Interviewer: A loop tryptophan offers its broad aromatic ring at this site on pyridoxamine 5'-phosphate oxidase from the Terrabacteria group.

The target sequence is: MNDPRLQTDRNVWLATVRPNGKPHLIPIWFVWHTEKFYICTEGKSVKIKNLKANPLVSISLEDGNKPVIAEGTATLIERPYPDDVAALFQQKYNWNINNVDTEGSYTVLIEIAPQKWLNWQS

The starting minibinder, 87 residues long, is: SEERIYVIRRLLSILFNAVDAKEEGLINEKEIEETRQRLIRIVKRYLRENPEERDEFMLEILRMLEEGVDLKEVYERLAEEGIEAPI

Modelled complex:
Amino acid sequence: MNDPRLQTDRNVWLATVRPNGKPHLIPIWFVWHTEKFYICTEGKSVKIKNLKANPLVSISLEDGNKPVIAEGTATLIERPYPDDVAALFQQKYNWNINNVDTEGSYTVLIEIAPQKWLNWQS
Amino acid sequence: SEERIYVIRRLLSILFNAVDAKEEGLINEKEIEETRQRLIRIVKRYLRENPEERDEFMLEILRMLEEGVDLKEVYERLAEEGIEAPI
Repeated sequence: MNDPRLQTDRNVWLATVRPNGKPHLIPIWFVWHTEKFYICTEGKSVKIKNLKANPLVSISLEDGNKPVIAEGTATLIERPYPDDVAALFQQKYNWNINNVDTEGSYTVLIEIAPQKWLNWQS
Repeated sequence: SEERIYVIRRLLSILFNAVDAKEEGLINEKEIEETRQRLIRIVKRYLRENPEERDEFMLEILRMLEEGVDLKEVYERLAEEGIEAPI
């Protein structure tokens, strides 16, 4: 997948599933790197509780008229985060995800490997 | 300024996650208070480093935090700036 919005869009919509089956859908910052989505988030969050119980996700870029949608699985990564991913967050958001003094509660990096793309024709 | 936008987006992210987690019963009042103190430090640092901004809005946010205003209400007040929030 090489849509340029994977580099320029500020947010994705991330869908996870609660243990009881109820969906959870939120907007979140991401980087696209090596054919995967990366999301850094707080370890004590609904999305992480959901992913620990069920790693299946759906993820979408922002524009519903030209959809870029992936279904895939999440892997949860703990610090230290890969330098190349951290550099991309620094470049895109001016956010140093490895700074434990300022980002200490951001104890999870979600790596999402797309398994299926749901796209409309352009 | 770019720094102001970044700080507001950062505060919105922290507040959203905390309110969401509290409503789901994932964090307790002690963890909410820890989050409040972290938000206070972020806002104080911004104000200290940017005195020329005369940022009355961020001073209001700081006052709300220090007075113990519910974090959901703080989130709602911040969201009124119309800045896209990272979650």

How do they meet?

Designer: That tryptophan, Trp29, lies against binder Arg9 and Pro86. The binder's first helix runs past target Tyr106, Lys47, Val46 and His24, while its second reaches target Glu42 and Lys44. Every structure and binding outcome here is a computer prediction, with nothing measured. Each variant is compared with the template, meaning the best design so far.

Interviewer: Binder Arg45, in the second helix, only grazes target Thr102. Would Arg45His be worth keeping?

Designer: Not especially; predicted binding barely changes. Histidine finds no lasting contact, which suggests a peripheral position. When a variant ties or loses, the template stays as it is.

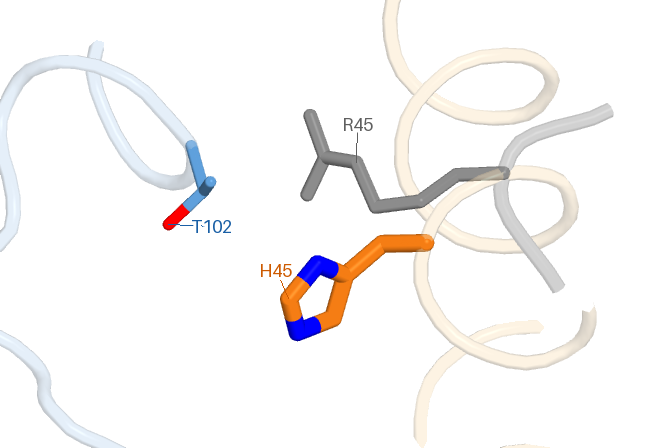
Arg45His is shown near target Thr102, with the old side chain gray, the new one orange and target residues blue. Here and below, any dashes link polar atoms that lie close in one sampled model; some don't hold up in repeat predictions, and the text doesn't count them.

Interviewer: Pro86, in the binder's tail, rests on target Trp29. Would Pro86Ile hurt the modelled grip?

Designer: No, binding is expected to hold steady. Isoleucine touches target Trp29 and Trp95, and its backbone hydrogen-bonds to target Tyr106. The added contacts bring no net gain, so proline stays.

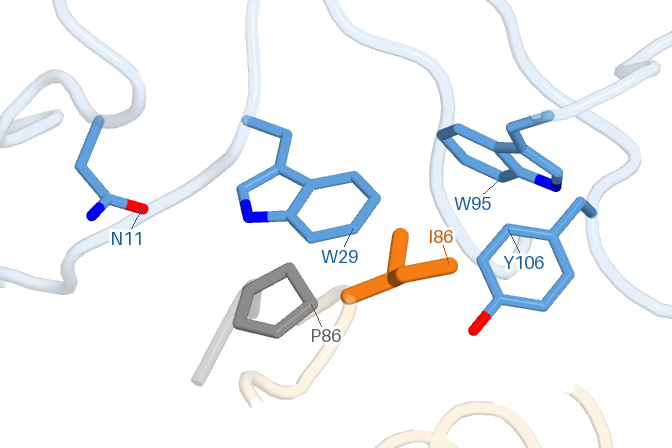
Pro86Ile is shown with target Asn11, Trp29, Trp95 and Tyr106.

Interviewer: In the binder's first helix, Ser13 hydrogen-bonds to target Tyr106 and Asn17 to target Lys47. Do Ser13Met and Asn17Leu together bring stronger predicted binding?

Designer: No, it weakens, and the binder cannot be placed reliably. Larger, greasy side chains may fit this polar patch poorly, but neither swap can be blamed separately.

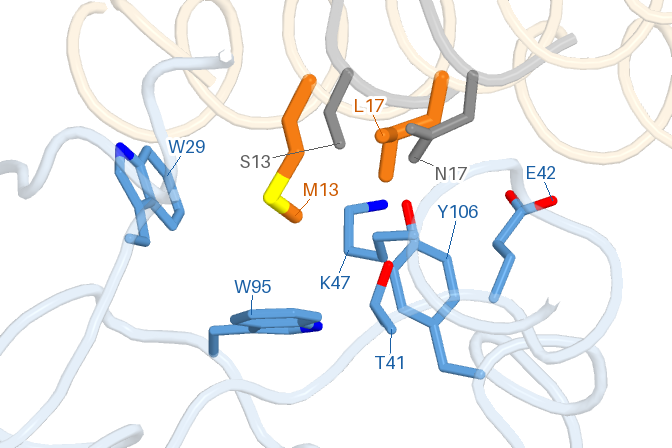
Ser13Met and Asn17Leu are shown with target Trp29, Glu42, Lys47 and Tyr106.

Interviewer: Asn17Glu alone changes that binder partner of target Lys47. Is the target expected to be bound less tightly?

Designer: Yes, less tightly in the prediction, with no dependable pose to inspect. An acid might seem to suit lysine, but target Glu42 is also close and may repel it.

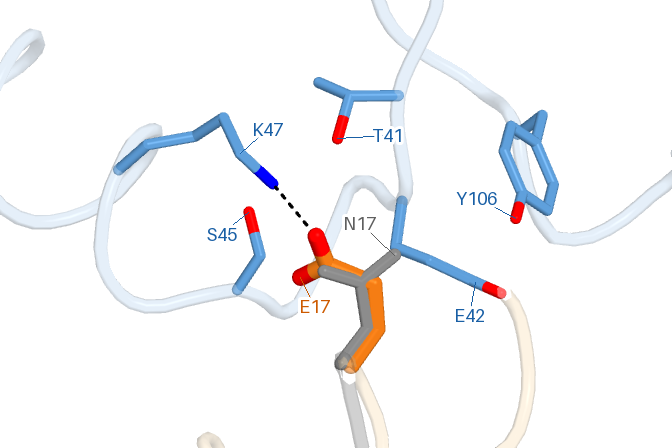
Asn17Glu is shown with target Glu42, Ser45 and Lys47.

Interviewer: Binder Arg9, in the first helix, lies on target Trp29, near the like charge of the target's Arg10. Would Arg9His be worth adopting?

Designer: Not especially; computed binding hardly moves. Histidine packs against both target residues. Its ring may replace arginine's packing adequately, while easing the charge repulsion brings no evident benefit.

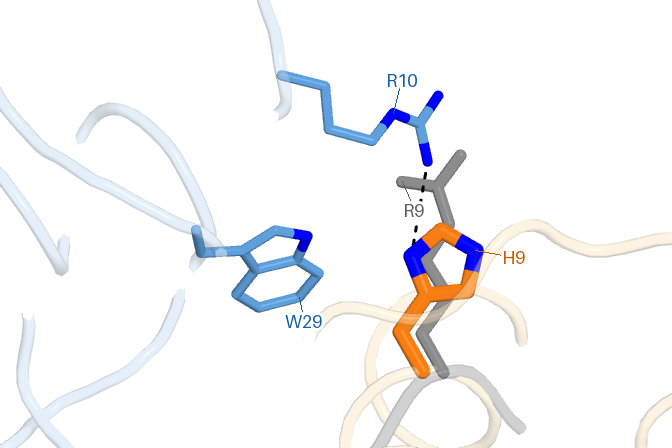
Arg9His is shown with target Arg10 and Trp29.

Interviewer: Binder Leu26, in a loop, touches target Ser45, Val46 and Lys49. Binder Arg38, in the second helix, forms a salt bridge with target Glu42 and a hydrogen bond with target Ser105. Would Leu26Glu with Arg38Glu hurt the predicted grip?

Designer: Yes, modelled binding weakens, and the pose becomes uncertain. One swap puts charge at a packing position and the other faces an acid with an acid. Either or both could be responsible.

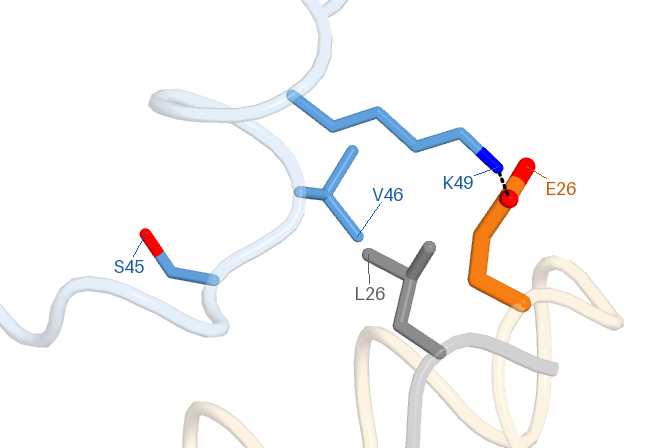
Leu26Glu is shown with target Ser45, Val46 and Lys49.

Interviewer: Binder Ile14, in the first helix, brushes target Glu42 and Tyr106, while binder Glu31, in the second, pairs with target Lys44. Do Ile14Glu and Glu31Asn strengthen predicted binding?

Designer: No, it matches the template's. Binder Glu14 sits near the like charge of target Glu42 and the Lys44 salt bridge goes, while binder Asn17 gains a hydrogen bond to Glu42. These changes may be minor or may offset one another.

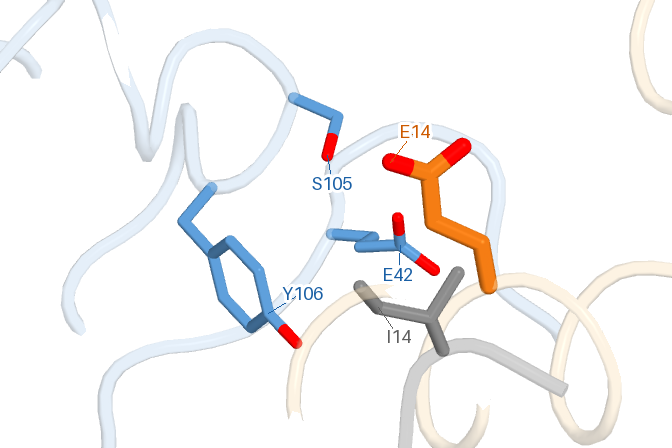
Ile14Glu is shown with target Glu42, Ser105 and Tyr106.

Interviewer: The binder's terminal Ile87 nestles against target Pro27 and Ile28. Will the modelled hold be looser after Ile87Thr?

Designer: No, it is predicted to be equally tight. Threonine still touches Ile28 and hydrogen-bonds to the Pro27 backbone, while its own backbone bonds to target Thr41 and Lys47. Polar contacts seem to compensate for lost packing.

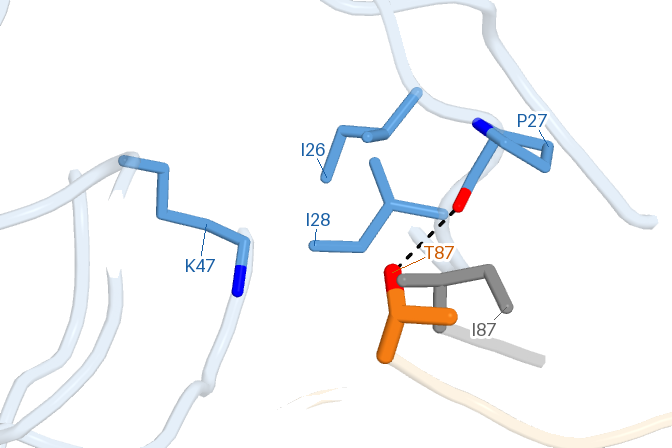
Ile87Thr is shown with target Ile26, Pro27, Ile28 and Lys47.

Interviewer: Binder Asp20, in the first helix, hydrogen-bonds to target His24 and touches target Val46. Would Asp20Glu be worth keeping?

Designer: Yes, predicted binding improves, and this becomes the template. Glutamate keeps the same partners, while binder Phe16 loses contact with target Ile26. The extra carbon may let it reach His24 more comfortably, though the contacts alone don't explain the gain.

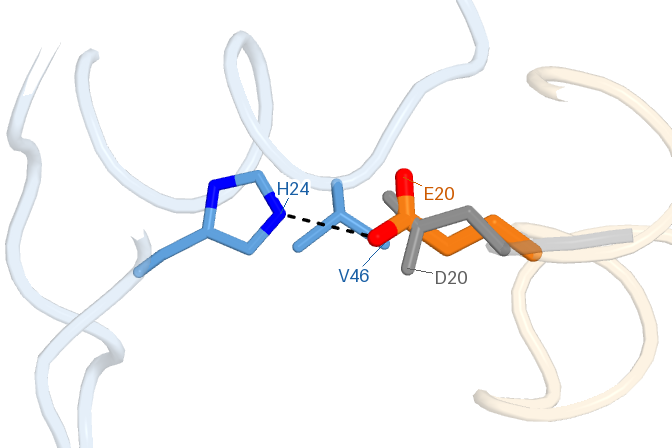
Asp20Glu is shown with target His24 and Val46.

Interviewer: The binder's own Arg10, in the first helix, makes a salt bridge with target Glu103. Would Arg10Pro hurt the computed grip?

Designer: Yes, binding is expected to weaken. Proline makes no stable target contact. The bridge is lost, but proline also lacks the backbone hydrogen that a helix uses, so it may distort this one.

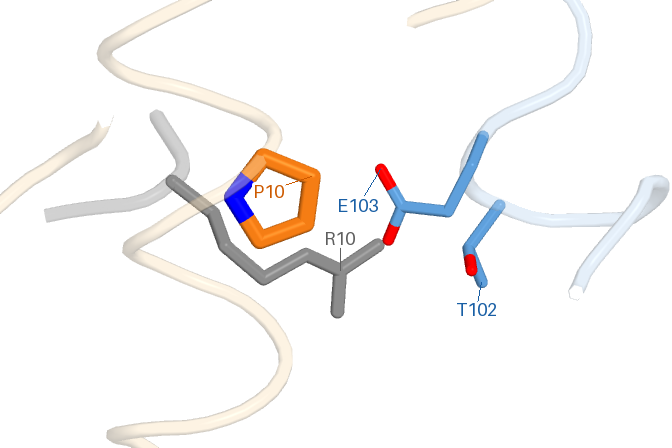
Arg10Pro is shown with target Thr102 and Glu103.

Interviewer: Arg10Asn replaces that same arginine, alongside Leu12Lys at a first-helix position with no regular target contact. Does the pair bring stronger predicted binding?

Designer: Yes, much stronger in the prediction, and both swaps enter the template. Binder Asn10 hydrogen-bonds to target Ser105, while Lys12 has no steady partner. Binder Arg38 gains a bond to the target Glu103 backbone, binder Arg41 packs against Glu103, and binder Ser13 trades its bond to target Tyr106 for packing. The interface may settle better around this target loop, though neither swap earns the credit alone. The old bridge looks dispensable, which points to helix distortion as proline's problem.

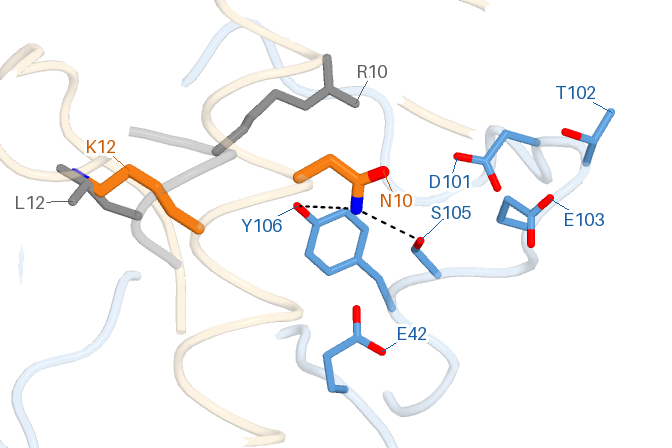
Arg10Asn and Leu12Lys are shown with target Glu103, Ser105 and Tyr106.

Interviewer: Binder Arg41, in the second helix, now lies against target Glu103 and forms a salt bridge with it. Is the target expected to be held less tightly after Arg41Ser?

Designer: Yes, far less tightly by the prediction. Serine has no lasting contact, and binder Arg9, Asn10 and Ser13 lose contacts with target Tyr93, Ser105 and Tyr106, respectively. The long, positive arginine probably anchors an arrangement that the first helix also depends on.

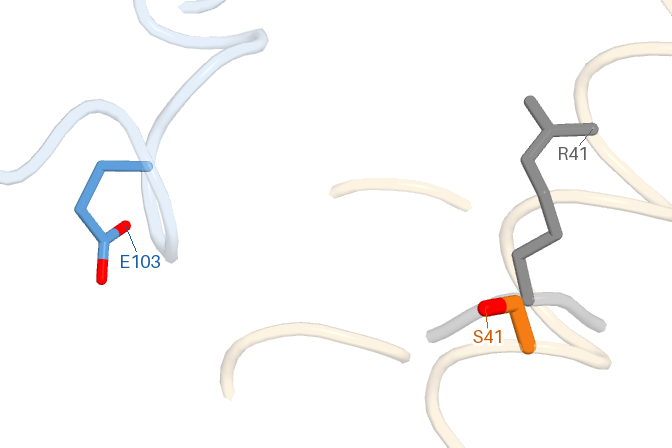
Arg41Ser is shown with target Glu103.

Interviewer: In this template, binder Arg9 touches target Trp29 and also hydrogen-bonds to the target Tyr93 backbone. Would Arg9Asn be worth adopting?

Designer: No, computed binding declines. Asparagine keeps Trp29 but loses the backbone bond, and binder Pro86 comes away from target Tyr106. Asparagine may be too small here. The larger histidine is tolerated, although in a template without that bond.

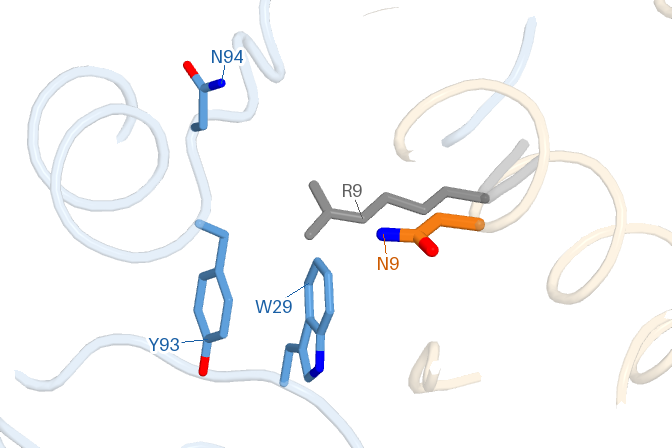
Arg9Asn is shown with target Trp29, Tyr93 and Asn94.

Interviewer: Binder Ala21, in the first helix, just reaches target Val46. Would Ala21Leu hurt the modelled grip?

Designer: No, it is predicted to improve it, and the swap joins the template. Leucine packs against target Lys44, Ser45, Val46 and Lys49, while binder Glu24, Leu26 and Ile27 give up some contacts there. It probably fills space that alanine leaves open, since valine and the carbon stems of lysines suit a hydrophobic neighbor.

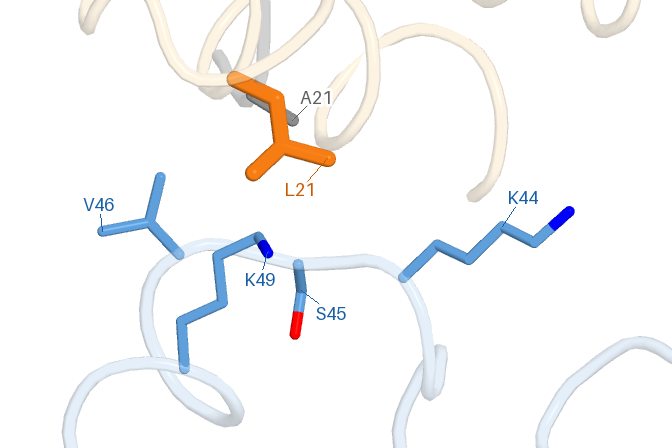
Ala21Leu is shown with target Lys44, Ser45, Val46 and Lys49.

Interviewer: Binder Arg63, in the third helix, has no persistent target contact. Does Arg63Lys strengthen predicted binding?

Designer: No, it matches the template's. Lysine makes no contact either, as seems reasonable for a charge-preserving swap away from the interface.

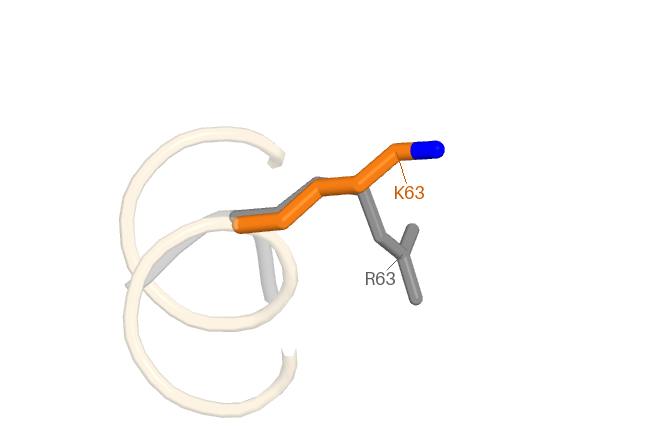
Arg63Lys is shown with no target residue close enough to draw.

Interviewer: Binder Glu3, early in the first helix, also lacks a steady target partner. Will the computed hold be looser after Glu3Ala?

Designer: No, it is expected to be just as tight. Alanine stays clear of the target too. Binder Ser13 gains a hydrogen bond to target Glu42, with no apparent benefit.

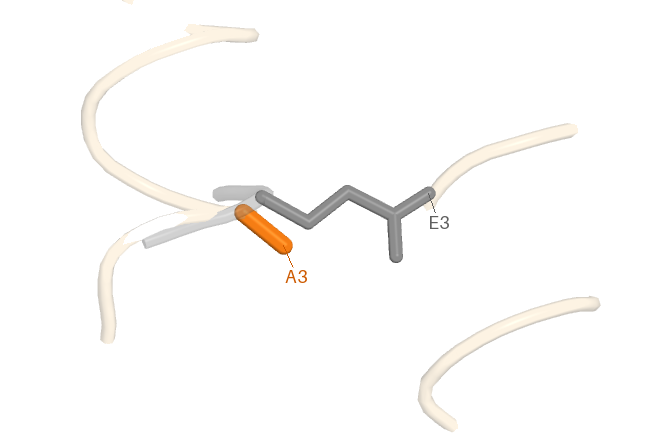
Glu3Ala is shown with no target residue near enough to include.

Interviewer: Binder Asn17 now touches target Glu42 and Ser45 while bonding to target Lys47. Would Asn17Gln be worth keeping?

Designer: Not especially; predicted binding barely changes. Glutamine keeps the packing but loses the Lys47 bond. Elsewhere, binder Tyr6 gains contacts with target Asn99 and Asp101, while binder Arg9 loses its Tyr93 bond and binder Arg38 its salt bridge. A neutral amide may matter more here than the particular bond.

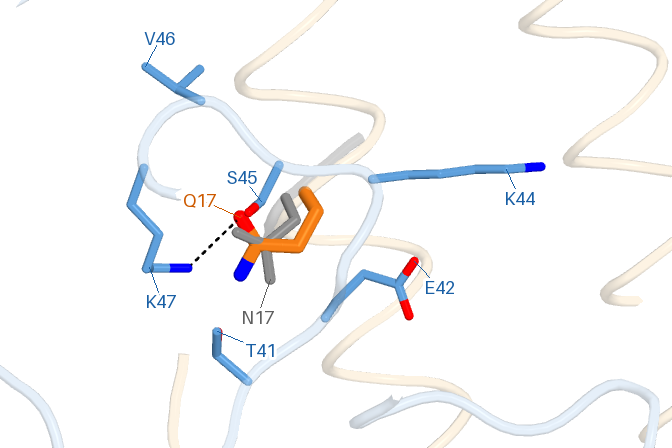
Asn17Gln is shown with target Glu42, Ser45 and Lys47.

Interviewer: Binder Glu20 bonds to target His24 and touches Val46, and binder Leu21 covers the target patch around that valine. Would Glu20Gln with Leu21Phe hurt the predicted grip?

Designer: Yes, modelled binding weakens. Glutamine only skims His24 and Val46, and phenylalanine keeps target Lys44, Ser45 and Val46 but loses Lys49. The lost hydrogen bond, the bulkier ring or both may be at fault.

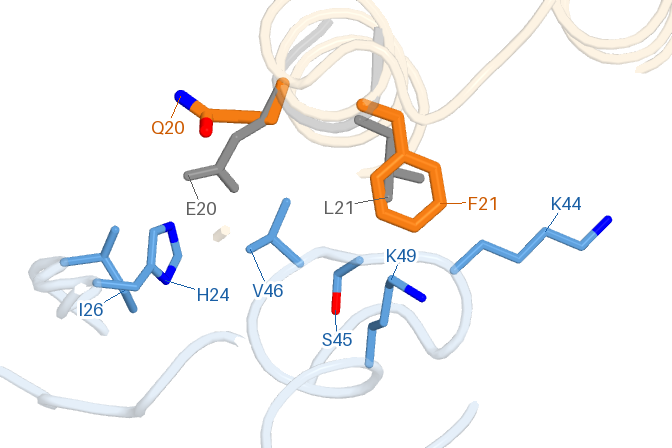
Glu20Gln and Leu21Phe are shown with target His24, Lys44, Val46 and Lys49.

Interviewer: Which design comes out best overall?

Designer: The template carrying Arg10Asn, Leu12Lys, Asp20Glu and Ala21Leu. Its interface is modelled with confidence, and it is predicted to bind far better than the start.

Its sequence is: SEERIYVIRNLKSILFNAVELKEEGLINEKEIEETRQRLIRIVKRYLRENPEERDEFMLEILRMLEEGVDLKEVYERLAEEGIEAPI

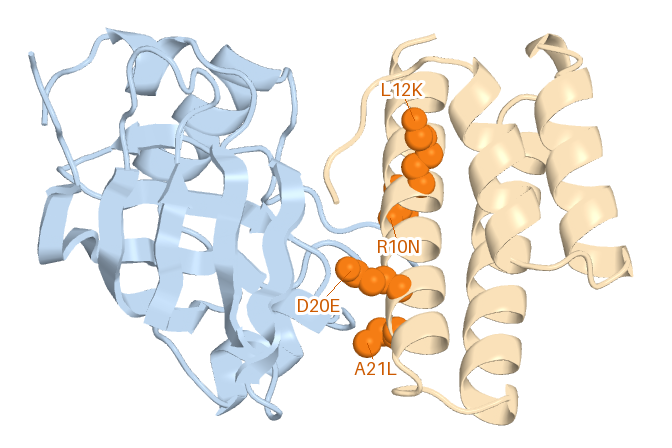
The whole final complex is shown with the target pale blue, the binder pale orange and the side chains that differ from the start as orange spheres.

Interviewer: What does this target want from a binder?

Designer: At the target loop from Glu103 to Tyr106, the predictions favor a long, positive side chain at binder position 41, supported by binder Arg38, which also pairs with target Glu42. They favor binder Asn10 facing target Ser105, though that evidence comes only in company with Lys12.

Around target His24 and Val46, they favor glutamate at binder position 20 and a hydrophobic leucine at 21, with a neutral amide at 17 beside target Glu42 and Lys47. Target Trp29 appears to suit a sizeable side chain such as arginine at binder position 9, backed by the tail, where positions 86 and 87 tolerate some change.

The predictions disfavor proline at binder position 10, serine at 41, asparagine at 9 and glutamate at 17. They also disfavor, as pairs, hydrophobic swaps at 13 and 17, acids at 26 and 38, and glutamine at 20 with phenylalanine at 21.